# Tuning an antibody interface against a DUF2087 protein

Target, a bacterial DUF2087 domain-containing protein: MSELIDEFDGILRWPKKRSDKEIVVQWLSTKFDFDKKYSESEVNEIINQHHSFADIALLRRELISRKYMLRKDDGSQYWKIDQ

Starting antibody Fv: VH: EVQLVQSGAEVKKPGASVKVSCKASGYTFTDHAIYWVRQAPGQGLEWIGEIYPKSGISNFNEKFKSRATLTVDTSTSTAYLELSSLRSEDTAVYYCARLYKRAYWGQGTLVTVSS VL: DIQMTQSPSSLSASVGDRVTITCKASQNIHFFLAWFQQKPGKAPKGLIRSASTLDSGVPSRFSGSGSGTDFTLTISSLQPEDFATYYCQQSFSYPLTFGQGTKVEIK

The two are predicted to dock like this:
Amino acid sequence: MSELIDEFDGILRWPKKRSDKEIVVQWLSTKFDFDKKYSESEVNEIINQHHSFADIALLRRELISRKYMLRKDDGSQYWKIDQ
Amino acid sequence: EVQLVQSGAEVKKPGASVKVSCKASGYTFTDHAIYWVRQAPGQGLEWIGEIYPKSGISNFNEKFKSRATLTVDTSTSTAYLELSSLRSEDTAVYYCARLYKRAYWGQGTLVTVSS
Amino acid sequence: DIQMTQSPSSLSASVGDRVTITCKASQNIHFFLAWFQQKPGKAPKGLIRSASTLDSGVPSRFSGSGSGTDFTLTISSLQPEDFATYYCQQSFSYPLTFGQGTKVEIK
């Protein structure tokens, strides 16, 4: 697990195992505040600060598809949901 | 040679505010979060919050959310903690830290709140 | 909030002893646990991150183990400079929380 993520360095690589993918995306979701609305650029900055393999778009899609966050259809606003 | 250098000790009366500075050097300031932690005399460590200097986004311990403000000045590589409506139980050493990879801590700032 | 409970609260040991400190989380934090050392009058110092990864420059007599809810810091052969208070800290979810500390006293 320390080969995949360090809580202060971020996600070091995208895992192969499905269960590991769940853990790293769950951890990434904790970096967002429930009471805040985010622009896509703000979401991208938080993701960028929490991973090192240069794939912001992947992680942004994973947050949405796993239902940690929702967004408007045009991508103008993101927010965390309790799930 | 990462360094975090904090402002000096302060004595405040109840109800006042305090602003503690944390000047970073030896790394690219905007790349990493600054964490704020306090320690009351003889007590353990308590997380106050963290700030991401590039975006200015802050996350707080709910206990402090209504009284604490975290800011940065990227031109001077300095982070700030402001705590308002001080009470005697806010007497503590306040630390800033960069925990990315190897942890670096400021030397601490004693804030004393007394009448 | 995730509660972090350390045991023991304090201990006394001799130079050369094996010392074990435990930290229990109130819910699953996977491996998102760090250990810090603090000497009187000084800022904390990072020892271990991600449950078992030694910070740079930390002596190899320090080791961390565990995952989920139960974690252990071990000092394999206690040295005089290891007199300090040790804290665990979880970083899995906000608020980040510390254990109450374990004071290690050298006889």
């Amino acid at each position: 697990m320390s080969e995949l993520i360090d809580e202060f360095d971020g996600i070091l690589r995208w895992p192969k195992k499905r269960s590991d993918k769940e853990i790293v995306v769950q951890w990434l979701s904790t970096k967002f505040d429930f009471d805040k609305k985010y622009s896509e650029s703000e979401v991208n900055e938080i993701i960028n600060q929490h991973h090192s393999f240069a794939d912001i778009a992947l992680l942004r899609r994973e947050l949405i598809s796993r239902k940690y966050m929702l967004r408007k259809d045009d991508g103008s606003q993101y927010w965390k949901i309790d799930q | 040679e990462v360094q975090l250098v904090q402002s000096g000790a302060e004595v405040k009366k109840p109800g006042a505010s305090v602003k503690v500075s944390c000047k970073a050097s030896g790394y690219t300031f905007t790349d990493h979060a600054i964490y704020w932690v306090r320690q009351a005399p003889g007590q353990g460590l308590e997380w106050i919050g963290e700030i991401y200097p590039k975006s200015g986004i802050s996350n707080f311990n709910e206990k402090f959310k209504s009284r604490a403000t975290l800011t940065v000045d990227t031109s001077t590589s300095t982070a700030y903690l402001e705590l308002s409506s001080l009470r005697s139980e806010d007497t503590a050493v306040y630390y800033c830290a960069r925990l990315y990879k190897r942890a670096y801590w400021g030397q601490g700032t004693l804030v004393t709140v007394s009448s | 909030d995730i509660q972090m409970t350390q045991s023991p609260s304090s201990l006394s040991a001799s130079v050369g002893d094996r010392v074990t400190i435990t930290c229990k989380a109130s819910q699953n934090i996977h491996f998102f646990l760090a250990w810090f050392q603090q000497k009187p009058g000084k800022a904390p110092k990072g020892l271990i991150r991600s449950a078992s990864t030694l910070d740079s420059g930390v002596p190899s007599r320090f080791s961390g183990s565990g995952s989920g809810t139960d974690f252990t810091l071990t000092i394999s052969s206690l040295q005089p400079e290891d007199f300090a208070t040790y804290y665990c800290q979880q970083s899995f979810s906000y608020p980040l929380t510390f254990g109450q500390g374990t004071k290690v006293e050298i006889k």

The site combines loop residues M1, S2, I5 and D6 to D9 with helical residues I23, Q26, W27, T30, K31, E45, Q49 and H50. Target residues have no prefix, while H: and L: mark the antibody's heavy and light chains, each numbered sequentially. All structures and substitution effects here are computed predictions, not measurements.

## Variant 1

The first variant combines H:K54→H and H:N59→V in CDR-H2 with L:Y94→T in CDR-L3. H:K54 grazes E45, N48 and Q49, H:N59 grazes K31 and D33, and L:Y94 packs against K31.

It comes out ahead of the starting design in the prediction and becomes the current lead. Neither new heavy-chain residue keeps a steady contact, and L:T94 only brushes T30, so the contacts do not explain the gain.

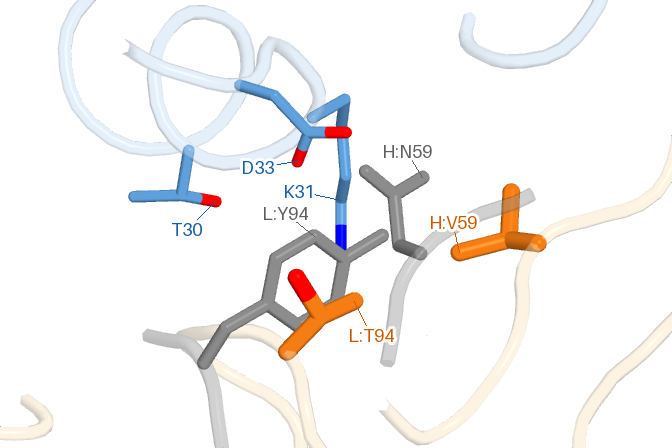
L:Y94→T and H:N59→V beside T30, K31 and D33, with old side chains gray, new ones orange and target residues blue. These views use one predicted model apiece and draw its polar contacts as dashes; the description keeps to bonds found in a majority of the models.

## Variant 2

H:A33→H replaces a CDR-H1 alanine with no steady contact. L:R49→T replaces a framework arginine that packs on F8 and forms salt bridges with D6 and D9.

The pair is expected to enhance affinity and is carried forward. L:T49 gives up the salt bridges, but H:H33 and H:H32 now hydrogen-bond to D9, and H:Y35 to the backbone of F8. This polar network probably outweighs the lost bridges, although neither substitution is tested alone.

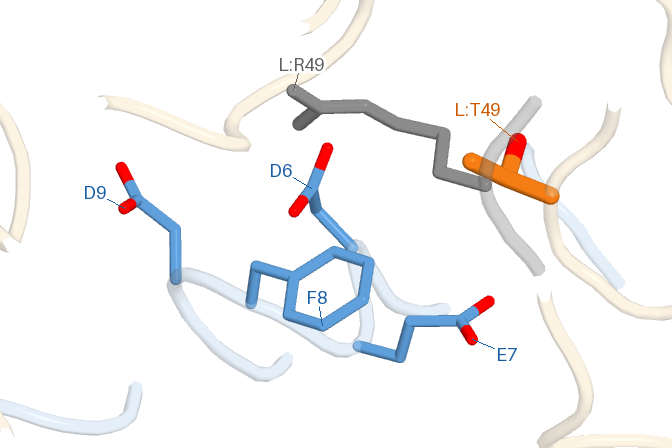
L:R49→T beside D6, E7, F8 and D9.

## Variant 3

L:A34→L and L:S91→I alter small residues that pack on F8. L:S91, in CDR-L3, also hydrogen-bonds to E7.

The predicted loss is large, and no reliable pose emerges. Bulkier side chains may crowd F8, and isoleucine has no hydroxyl to offer E7.

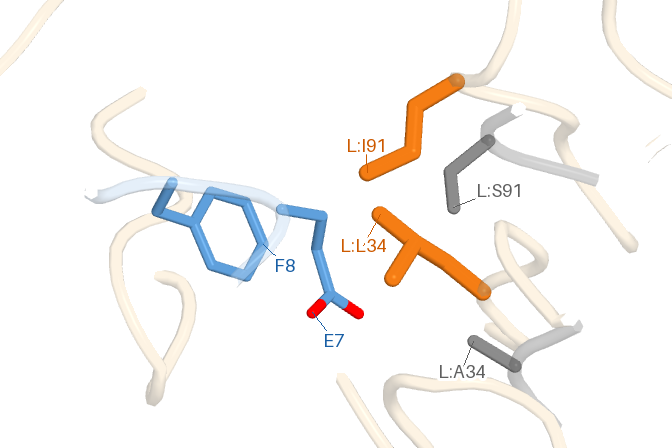
L:S91→I and L:A34→L beside E7 and F8.

## Variant 4

H:H33→L, H:Y35→M and H:S55→Y replace residues that hydrogen-bond to D9, the F8 backbone and Q49, respectively.

This variant scores far below the current lead. The pose shifts: H:L33 bonds to Q49 through its backbone, H:Y55 packs on S41 and E45, and H:M35 makes no steady contact. The new helix contacts apparently cannot replace the hold on F8 and D9.

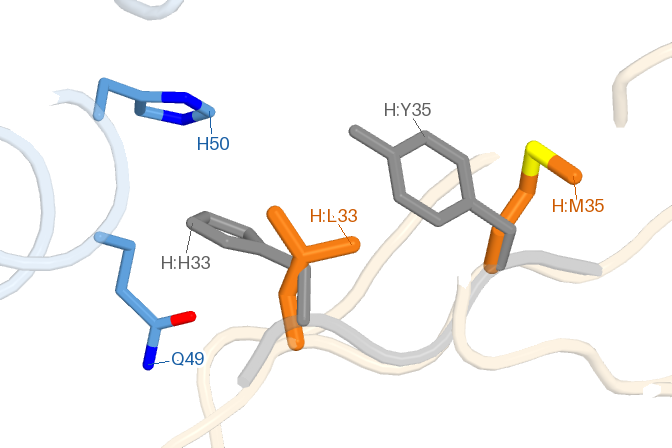
H:H33→L and H:Y35→M beside Q49 and H50, with the old binder laid onto the new pose.

## Variant 5

H:Y35→R, H:Y100→L and L:F32→M exchange aromatic residues. H:Y35 contacts F8, H:Y100 in CDR-H3 lies against D6 and D9, and L:F32 in CDR-L1 packs on I5, E7, I23 and W27.

Binding is predicted to diminish sharply, and the pose is uncertain. Lost ring packing is a plausible cause, but no single substitution can be blamed.

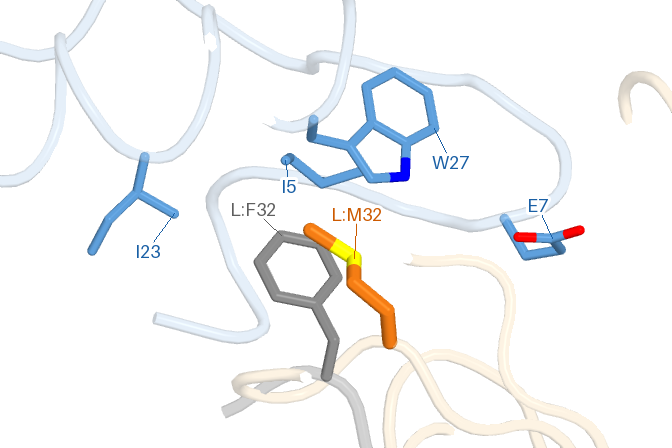
L:F32→M beside I5, E7, I23 and W27.

## Variant 6

Next come H:L99→Y, L:S50→N and L:L96→F. H:L99 packs on F8, L:S50 in CDR-L2 hydrogen-bonds to E7, and L:L96 has no steady partner.

The variant comes out far behind in the prediction. H:Y99 still meets F8, and L:F96 brushes it. L:N50 reaches S2 and I5 but holds E7 only through its backbone. Crowding around F8 or the lost side-chain bond to E7 could be responsible.

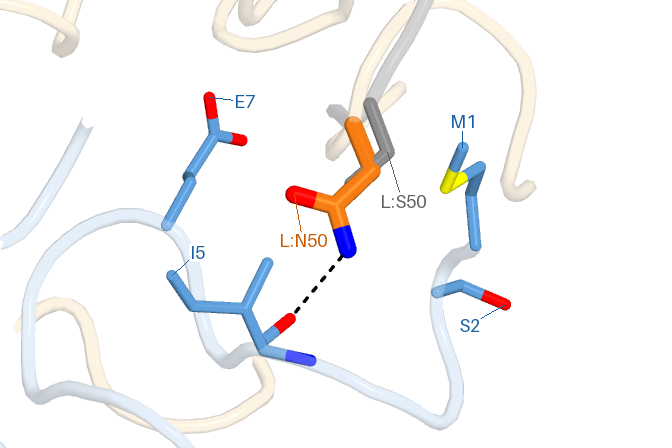
L:S50→N beside M1, S2, I5 and E7.

## Variant 7

L:L33→S, L:A34→V and L:S91→E change residues that respectively graze E7, pack on F8 and contact both.

A large predicted loss follows, with no dependable pose. Glutamate would place negative charge next to E7, and valine may take space that F8 needs.

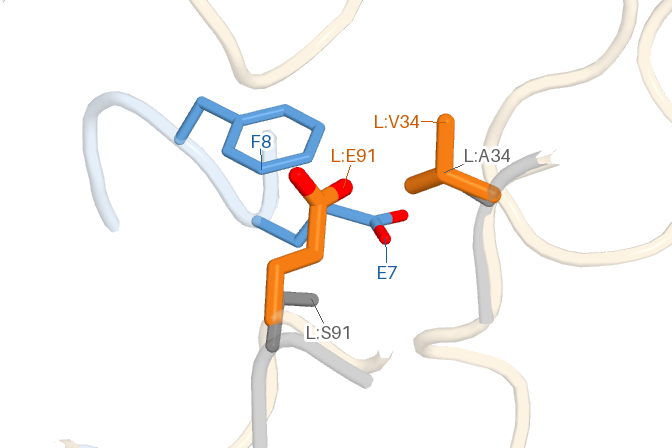
L:S91→E and L:A34→V beside E7 and F8, with the variant laid onto the earlier design's pose.

## Variant 8

L:T94→Y restores the starting tyrosine. In the current lead, the threonine hydrogen-bonds to the backbone of T30.

This substitution is predicted to boost binding and is kept. L:Y94 packs on K31, L:F92 gains packing on T30, and L:H30 hydrogen-bonds to Q26, although a salt bridge between H:E50 and K31 disappears. The ring probably suits the lysine's hydrocarbon stem. In hindsight, the gain in variant 1 may have come from its heavy-chain changes.

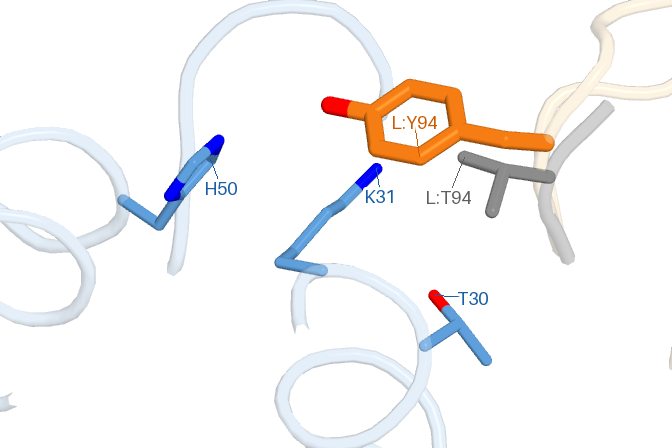
L:T94→Y beside T30, K31 and H50.

## Variant 9

H:Y35→L replaces the CDR-H1 tyrosine that packs on F8 and hydrogen-bonds to its backbone.

On its own, it is expected to reduce affinity greatly. Leucine only grazes F8, and the bond from H:H33's side chain to D9 is lost too. The tyrosine's reach and hydroxyl seem to position this target loop.

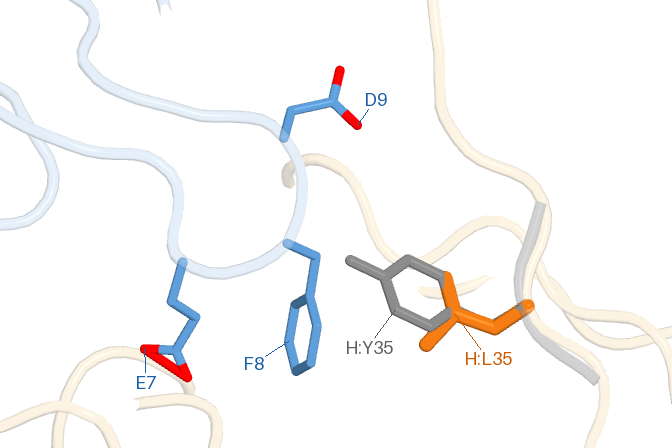
H:Y35→L beside E7, F8 and D9.

## Variant 10

H:D31→R and H:H32→Y both sit near D9, which the aspartate brushes and the histidine hydrogen-bonds to.

The pair scores below the current lead. H:R31 forms no salt bridge, and H:Y32 packs on D9 without bonding to it. The missing hydrogen bond is a likely cause.

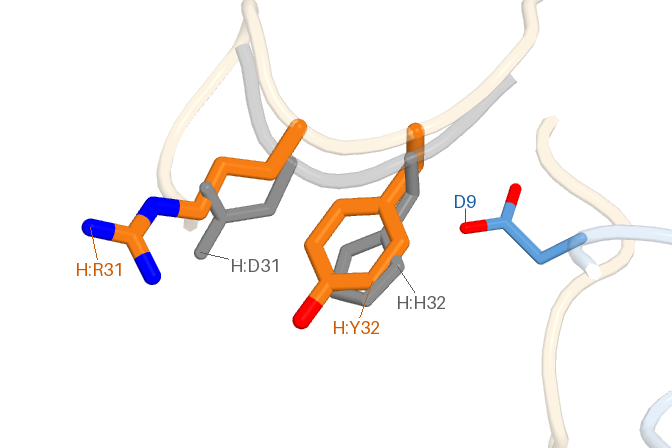
H:H32→Y and H:D31→R beside D9.

## Variant 11

This variant carries H:K101→N, L:H30→T and L:A34→N. H:K101 bonds to D6 through its backbone, L:H30 contacts I23 and Q26, and L:A34 packs on F8.

Predicted binding falls steeply. H:N101 keeps the backbone bond and L:N34 adds a bond to E7, but L:T30 loses touch with the helix, and H:H33 loses a bond to D9. Lost helix contact or extra bulk beside F8 may be responsible.

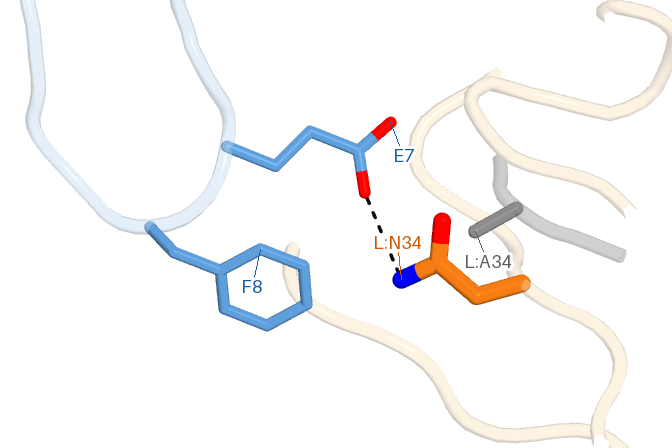
L:A34→N beside E7 and F8.

## Variant 12

L:Y94→K puts a positive charge in place of the ring resting on K31.

The result is a predicted loss. The lysine forms a salt bridge with D33, but the packing on K31 goes, as does that of L:F92 on T30. Ring packing appears to be worth more here than an ion pair.

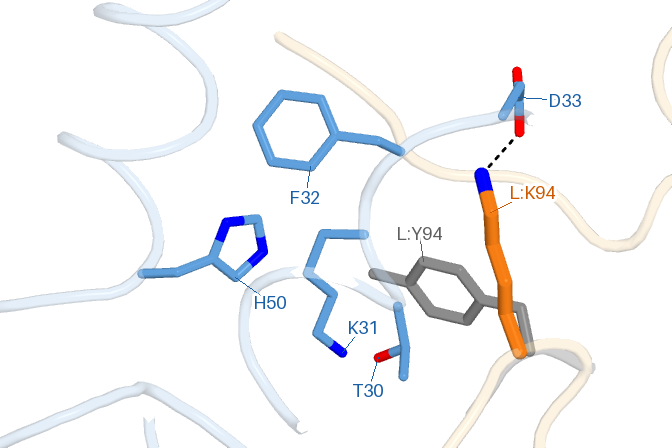
L:Y94→K beside target residues T30, K31, F32, D33 and H50.

## Variant 13

H:H33→V and H:S55→N replace the histidine bonded to D9 and the CDR-H2 serine that contacts E45 and Q49.

The variant scores far below the current lead and has no well-defined pose. Like leucine in variant 4, valine has no side-chain donor for D9, though both variants also alter H:S55.

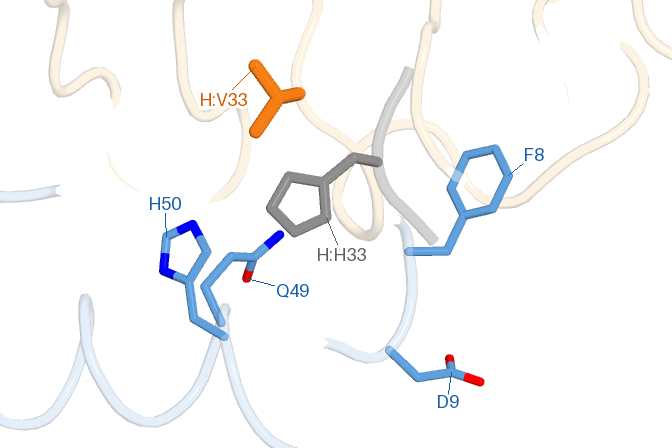
H:H33→V beside F8, D9, Q49 and H50.

## Variant 14

H:Y100→N, L:F92→V and L:Y94→W are made together. H:Y100 packs on D6 and D9, L:F92 on Q26, W27 and T30, and L:Y94 on K31.

They are expected to reduce affinity severely, and the pose is unresolved. Asparagine and valine probably cover less of the target than the rings did, while tryptophan's effect cannot be separated out.

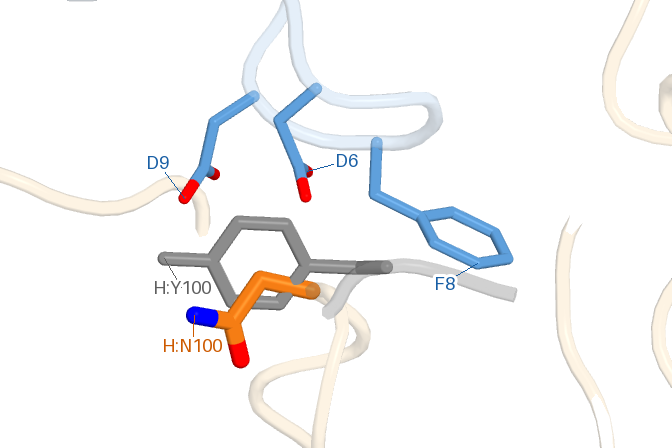
H:Y100→N beside D6, F8 and D9.

## Variant 15

L:F32→I changes the phenylalanine that spans I5, E7, I23 and W27.

The prediction puts this variant far behind. Isoleucine retains E7 and W27 but misses I5 and I23, and L:S91 loses its bond to E7. Hydrophobicity alone seems insufficient without the breadth of a ring.

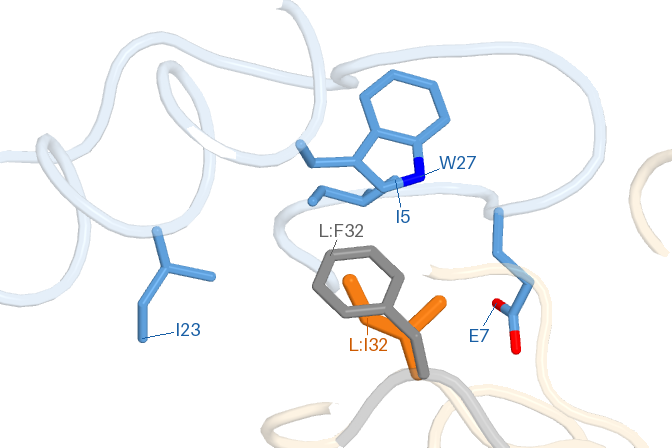
L:F32→I beside I5, E7, I23 and W27.

## Variant 16

H:I57→V, H:Y100→R and L:Y94→L alter the residues packed on E45, on D6 and D9, and on K31, respectively.

The predicted loss is large, with no trustworthy pose. Arginine complements the aspartates in charge, but that may not make up for the removal of both tyrosine rings.

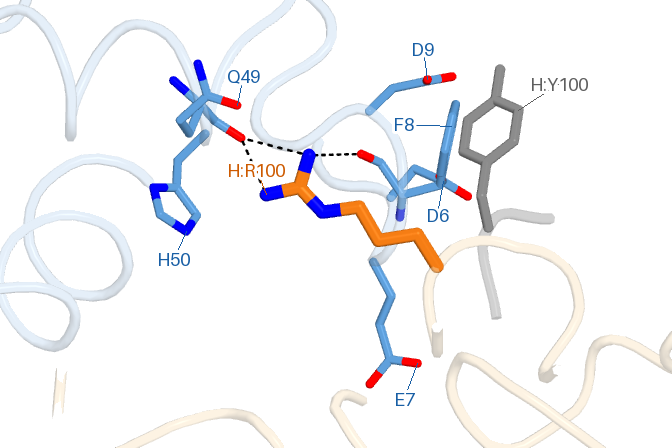
H:Y100→R beside D6, E7, F8, D9, Q49 and H50.

## Variant 17

H:L99→I reshapes a contact with F8, and L:F92→I replaces the ring lying on Q26, W27 and T30.

Together they are predicted to diminish binding greatly, leaving the pose in doubt. Isoleucine branches close to the backbone and may fit either site poorly.

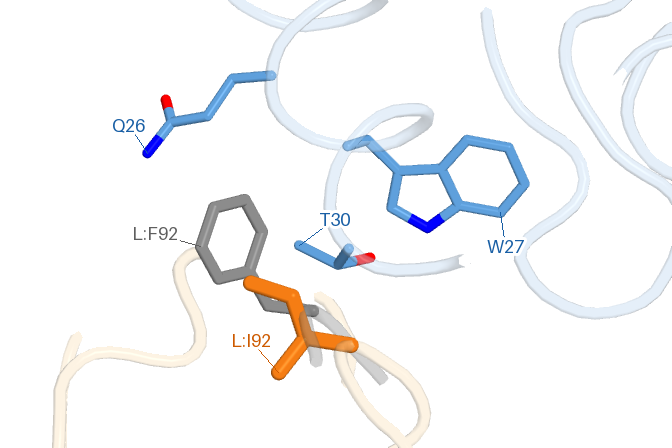
L:F92→I beside Q26, W27 and T30.

## Variant 18

L:S93→L enlarges a CDR-L3 residue that packs on T30.

Predicted affinity is essentially unchanged, and the current lead stands. Leucine also packs on T30 while L:F92 stops doing so, which suggests an even trade.

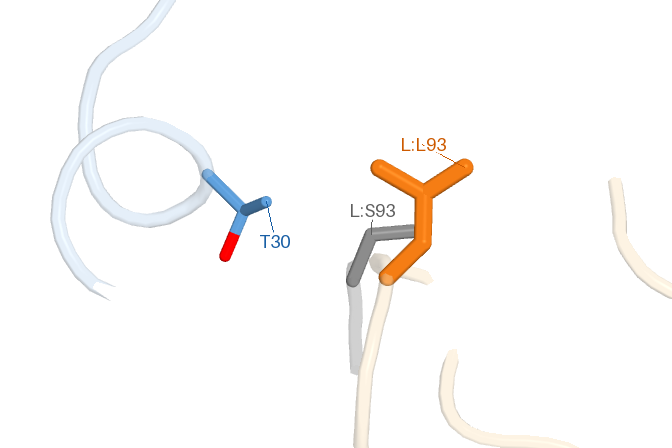
L:S93→L beside T30.

## What the target favors

Variant 8 is the best design and scores far above the start, with a confidently predicted interface. Its net substitutions are H:A33→H, H:K54→H, H:N59→V and L:R49→T.

Final sequences: VH: EVQLVQSGAEVKKPGASVKVSCKASGYTFTDHHIYWVRQAPGQGLEWIGEIYPHSGISVFNEKFKSRATLTVDTSTSTAYLELSSLRSEDTAVYYCARLYKRAYWGQGTLVTVSS VL: DIQMTQSPSSLSASVGDRVTITCKASQNIHFFLAWFQQKPGKAPKGLITSASTLDSGVPSRFSGSGSGTDFTLTISSLQPEDFATYYCQQSFSYPLTFGQGTKVEIK

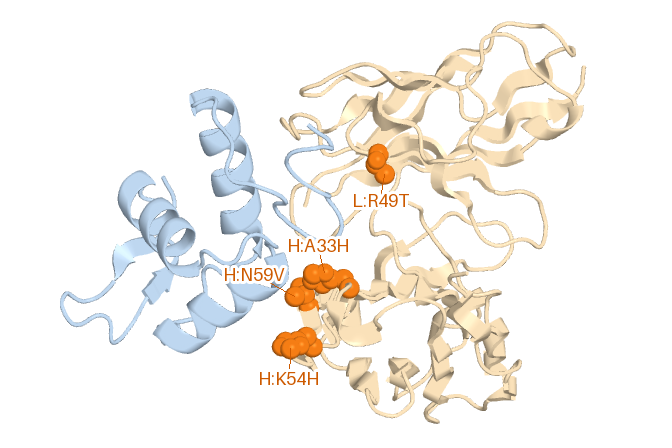
The final complex, with the target pale blue, the binder pale orange and side chains that differ from the start as orange spheres.

The predictions favor a close hold on the target loop from D6 to D9. H:H32 and H:H33 hydrogen-bond to D9, serines L:S50 and L:S91 bond to E7, and H:Y35 and H:L99 pack on F8 beside the small L:A34. Aromatic rings cover the surrounding surface: H:Y100 on D6 and D9, L:F32 between I5 and W27, L:F92 on the helix at Q26 to T30, and L:Y94 on K31.

Single substitutions give the firmest support to H:Y35, L:F32 and L:Y94, and suggest tolerance at L:S93. The other preferences rest on combined changes. The predictions disfavor swapping the rings for aliphatic side chains, adding bulk around F8, removing hydrogen-bond partners of E7 and D9, and giving up ring packing for a salt bridge.